# Designing a minibinder against an archaeal peptide deformylase

The target was a peptide deformylase from an Altiarchaeales archaeon, possibly one domain of the full protein. The site spanned several strands, adjoining loops and nearby helices. The binder was an 82-residue miniprotein.

Target sequence: MHLINNKEYSKEDFEKRLRFETEPVKRVTPVLQQVAVDLLEEMYNLNAIGLAANQVGLRMRLCSIDPAFMQNKKMPVIMFNPEVVECGEEFFTSPEGCLSLPGLGLKVPRIRNVKVKFLGLDGKEYTIEDDNSLLSAVIQHEIDHLDGFLMTDRSLEKIEINYNTEV

Starting binder: PRVYSLREPRATATATLLDERDGVEVWRLDVHDRRTGEDLTFILTIEGNRVRVDADDRERYRRALFGYDGVVHRLVAYVVFR

All structures and binding effects came from computer models rather than measurements. Each candidate was compared with the parent sequence, the best design up to that point.

In the starting model, the binder's fifth strand paired with the backbone of target E89 and F91. Its first helix lay along target V84 to C87, and its second covered target F91, P109 and R154.

## 1. R52Y+F66H+H73D

Checked in silico, R52Y+F66H+H73D looked like a large downgrade. Binder R52 had only grazed target E89 and E90, but F66 had nestled against target V84, C87, I111 and Q140, and H73 against F91, P109 and R154. The candidate could not be placed reliably. Making two side chains more polar on this largely nonpolar surface may have been costly, though neither was tested alone.

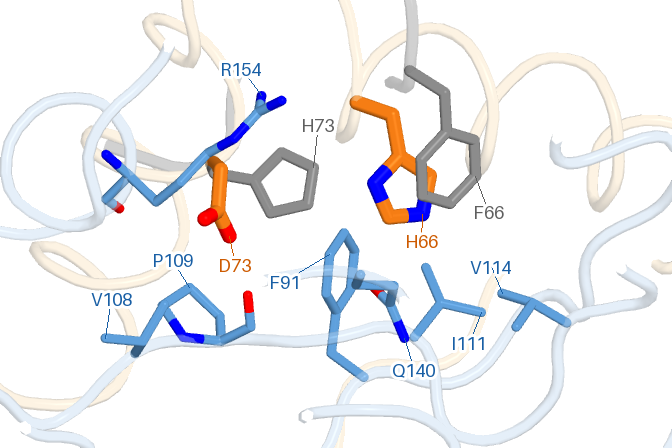
F66H and H73D are laid onto the earlier pose near target F91, P109 and I111, with old side chains gray, new ones orange and target residues blue. Throughout, dashed lines are the polar contacts of just the one model drawn; a bond that most other predictions lack is treated as absent in the text.

## 2. Y68F

Under Y68F, interaction with the target was predicted to be essentially unaffected. Binder Y68, in a loop, had brushed target F149, while phenylalanine made no lasting contact. The hydroxyl appeared dispensable, and the parent sequence stayed.

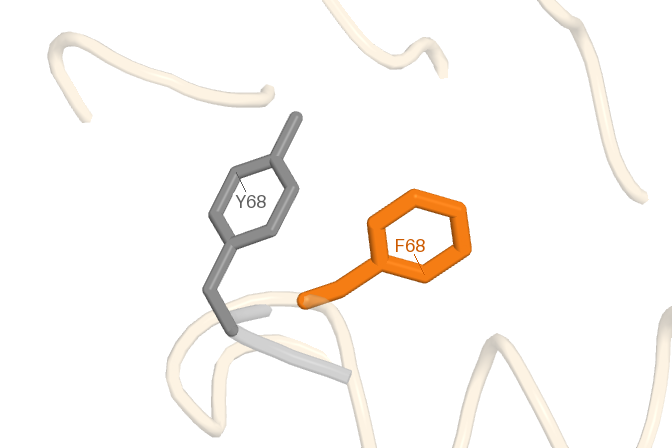
Y68F is shown with the old binder laid onto the new pose and no target residue close enough to draw.

## 3. V51N+R62L+H73D

V51N+R62L+H73D was predicted to be strongly affinity-lowering. Binder V51 had paired with target F91 and touched its ring, while R62 had lain along target V84 to C87, hydrogen-bonding to the V84 backbone. Leucine's side chain cannot make that bond. No dependable pose emerged, as with the earlier H73D candidate, which made the aspartate suspect without isolating it.

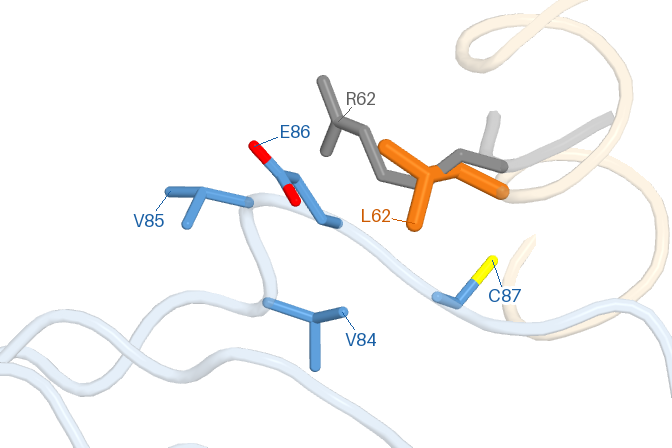
R62L is laid onto the earlier pose beside target V84 to C87.

## 4. Y68P

With Y68P on the binder, predicted affinity decreased relative to the parent sequence. The model no longer settled on a convincing pose, which losing a faint contact with target F149 hardly explained. Since phenylalanine was tolerated, proline's rigid backbone may have distorted the loop.

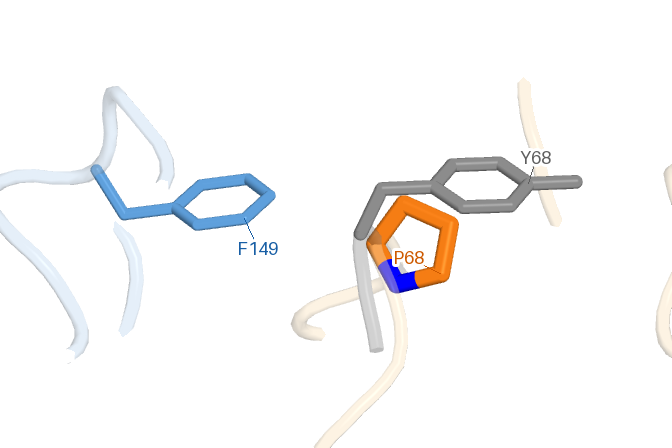
Y68P is shown near target F149.

## 5. R62Y

In silico, R62Y looked like a large upgrade, and it became the parent sequence. In the first helix, arginine had hydrogen-bonded to the backbone of target V84; tyrosine bonded to that of V85 and rested against V85 and E86.

The pose also shifted. Binder N49 took over backbone pairing with target F91 from V51 and hydrogen-bonded to target E90, while binder V53 let go of target E89 and F91. The benefit may have come from this realignment more than from the ring itself.

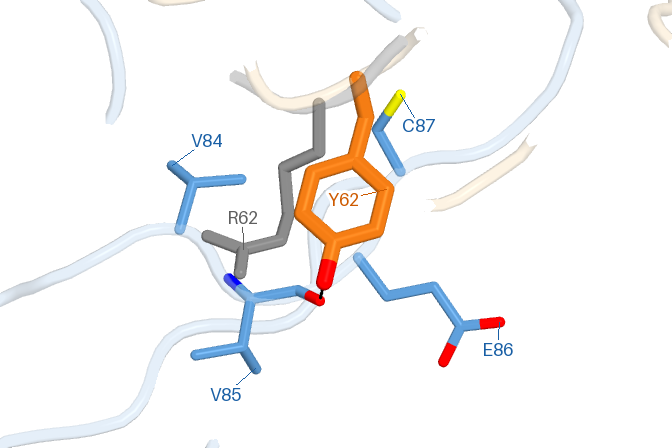
R62Y is shown against target V84 to C87.

## 6. P1Q+L6A+D69E

Under P1Q+L6A+D69E, interaction was predicted to be strongly disfavoured. At the binder's N-terminal end, P1 had touched target Y163 and L6 had touched I159, and neither replacement held on. Binder E69 still met target F149, as D69 had, but Y78 lost target L156. Reduced nonpolar contact with the target's C-terminal stretch was a plausible cause.

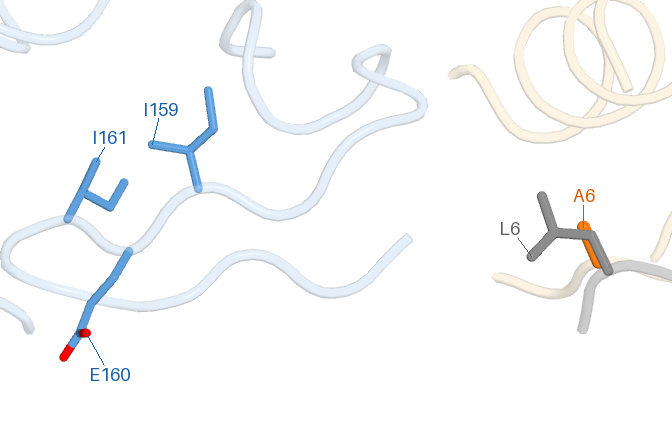
L6A is shown beside target I159, E160 and I161.

## 7. D69Y+F81Y

D69Y+F81Y was modelled as sharply affinity-lowering. Binder position 69 traded contact with target F149 for a backbone hydrogen bond to R154. In the second helix, F81 had sat among target F91, F92, T93, P109 and L156; tyrosine hydrogen-bonded to T93 and touched only T93 and K107. The fifth strand also returned to its starting alignment. A hydroxyl may have pulled the ring from its nonpolar seat, though D69Y could also have contributed.

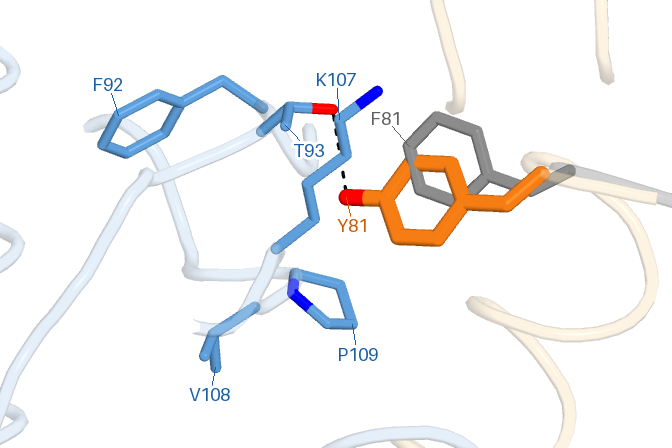
F81Y is shown near target F92, T93, K107 and P109, with the old binder laid onto the new pose.

## 8. L6H+Y62R+H73Y

With L6H+Y62R+H73Y on the binder, predicted affinity increased, and all three substitutions were carried forward. Binder H6 lacked leucine's steady contact with target I159. The restored R62 hydrogen-bonded to the backbones of both target V84 and V85, so tyrosine was not essential there.

Binder Y73 kept histidine's contacts with target F91, P109 and R154, added I111, and exchanged a hydrogen bond to R154 for one to the P109 backbone. A larger ring with a polar tip seemed suited to this patch, although its share of the gain was unknown.

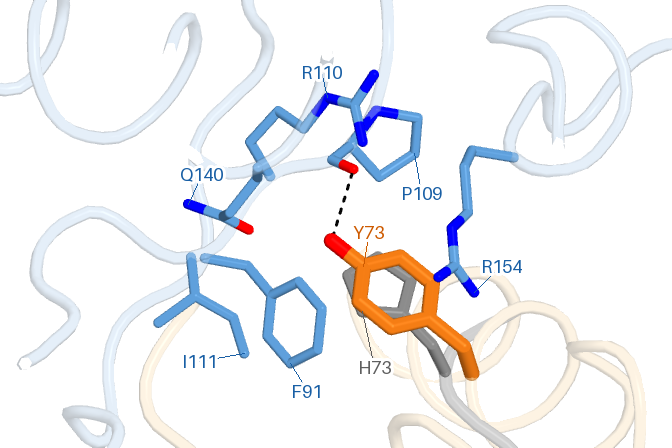
H73Y is shown among target F91, P109, I111 and R154.

## 9. N49K

Checked in silico, N49K looked like a wash and was not kept. Lysine lost binder N49's contacts with target E90 and formed no salt bridge, but preserved backbone pairing with target F91. The backbone apparently mattered more than the side chain here.

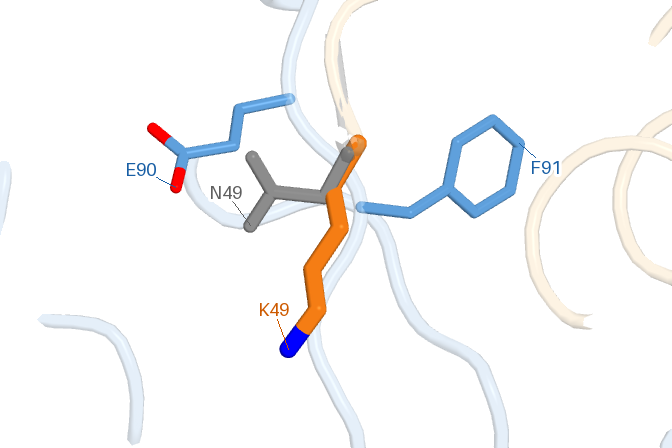
N49K is shown beside target E90 and F91.

## 10. R50F+R58L+R74Q

Under R50F+R58L+R74Q, interaction was expected to be disfavoured. Binder F50 lay against target E89 and E90 but could not replace arginine's salt bridge to E90, and L58 lost a faint contact with E89. Binder Q74 removed a positive charge near target K158 and hydrogen-bonded to the D153 backbone. The pose shifted, and binder N49 released target E90. Losing positive charge beside the glutamates may have outweighed any relief near K158.

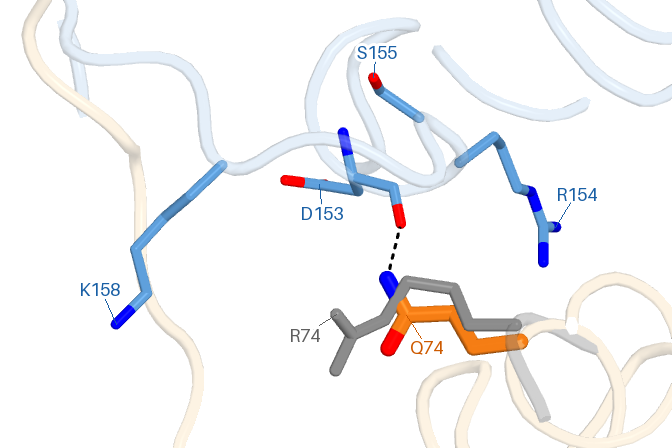
R74Q is shown near target D153, R154, S155 and K158.

## 11. E8Q+A55P

E8Q+A55P was predicted to be affinity-enhancing and became the parent sequence. Neither original residue had steadily touched the target; binder Q8 now just reached target E160, while P55 stayed clear. Elsewhere, binder V3 paired with the backbone of target N164, and Y4 settled against target I161 and Y163. Removing a negative charge near E160 may have helped the first strand dock, or proline may have steadied the start of the first helix.

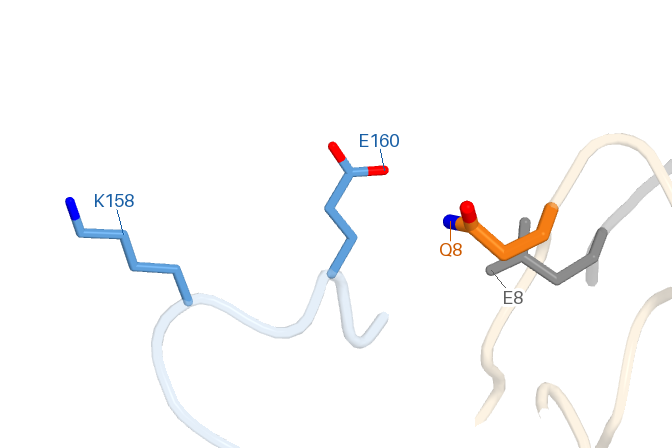
E8Q is shown near target K158 and E160.

## 12. P1Y+R2T+R62F

With P1Y+R2T+R62F on the binder, computed affinity fell below the parent sequence's. Binder Y1 lost proline's light contact with target N164 and T165, T2 lost backbone pairing with N164, and the recent V3 and Y4 contacts disappeared. Binder F62 covered target V84 to C87 without arginine's hydrogen bonds. Either region could have caused the decline.

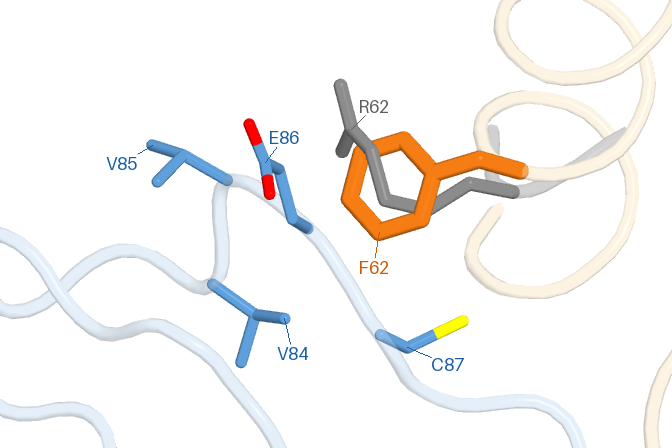
R62F is shown along target V84 to C87.

## 13. R2H+A77M

In silico, R2H+A77M looked like a downgrade. Binder M77 touched target F91 and P109 just as alanine had, so its bulk found no new partners. Binder H2 lost backbone pairing with target N164, and V3 and Y4 again detached. A loosened first strand may have outweighed a new salt bridge from binder R50 to target E89.

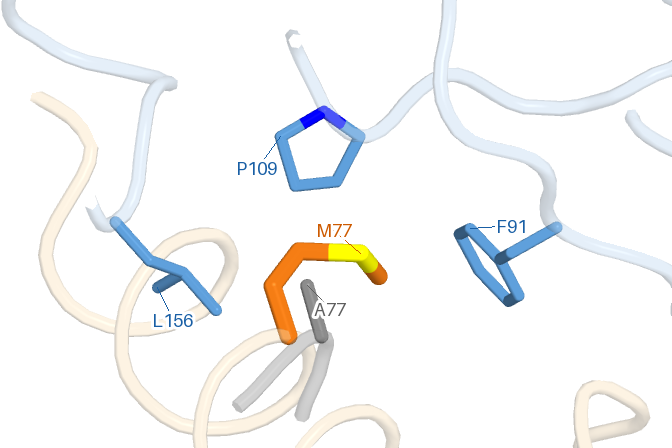
A77M is shown near target F91, P109 and L156.

## 14. S5R+R62W

Under S5R+R62W, interaction was predicted to be disfavoured. Binder S5 had paired with the backbone of target N162; arginine did not, and the V3 and Y4 contacts went too. Binder W62 spread over target V84 to C87 without hydrogen-bonding to the backbone. Given tyrosine's earlier gain, that missing bond was a likelier problem than aromatic character, though S5R confounded the comparison.

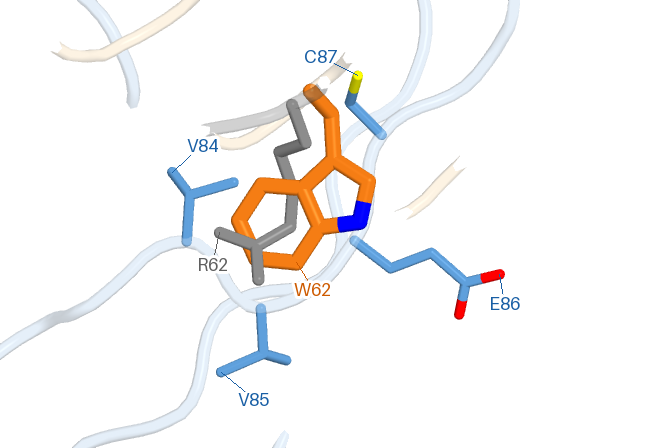
R62W is shown along target V84 to C87.

## 15. R50H+L75F+F81N

R50H+L75F+F81N was modelled as affinity-lowering. Binder H50 lost the salt bridge to target E90, and F75 lost leucine's slight contact with I161. Small, polar N81 only skimmed target T93, P109 and L156, probably underfilling phenylalanine's seat. Binder V3 and Y4 detached even with their strand unchanged, suggesting that their grip was fragile.

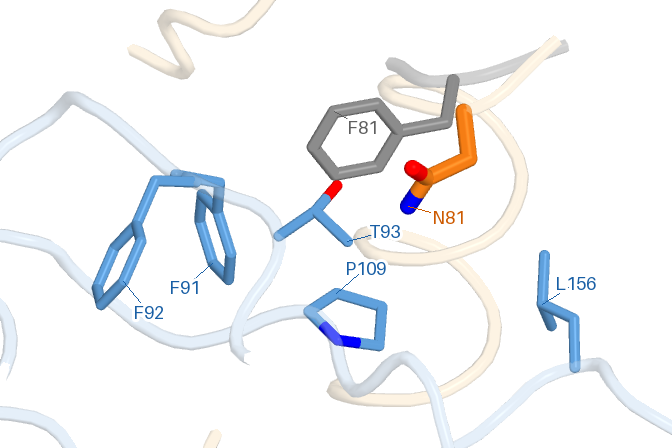
F81N is shown near target F91, F92, T93, P109 and L156.

## The final design

Candidate 11 was the best overall, predicted to bind far better than the start through a confidently modelled interface. It carried L6H+E8Q+A55P+H73Y, with position 62 back at arginine. In its final model, binder H6 did reach target I159 and I161 and hydrogen-bonded to the E160 backbone.

Final binder: PRVYSHRQPRATATATLLDERDGVEVWRLDVHDRRTGEDLTFILTIEGNRVRVDPDDRERYRRALFGYDGVVYRLVAYVVFR

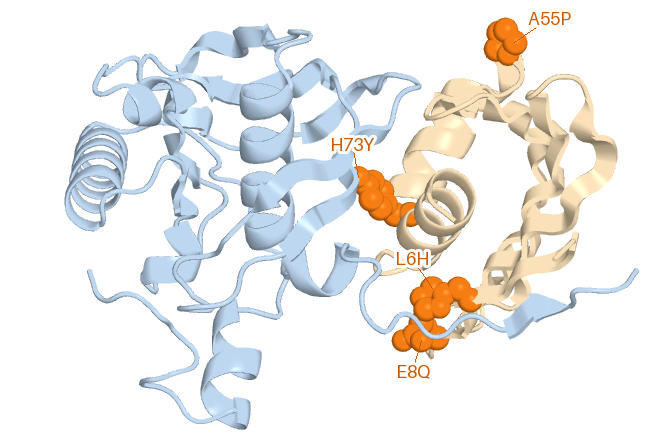
The final complex is shown with the target pale blue, the binder pale orange and side chains that differ from the start as orange spheres.

## What this target wanted

The predictions favoured nonpolar cover around target F91, P109 and I111: aromatic rings at binder 66, 73 and 81, with compact side chains at 51, 76, 77 and 80. They also favoured a side chain at binder 62 that hydrogen-bonded to the backbone around target V85, and arginine at 50 facing target E90.

Backbone pairing joined binder 49 and 51 to target F91 and E89, and binder 2, 3 and 5 to target N162 and N164. Binder Y4, H6 and Y78 covered the neighbouring target I159, I161 and Y163.

The clearest change to avoid was proline at binder 68. With less certainty, because they came in combinations, the predictions also argued against aspartate at 73, more polar residues at 66 or 81, removing arginine at 50, and substitutions that loosened the first strand.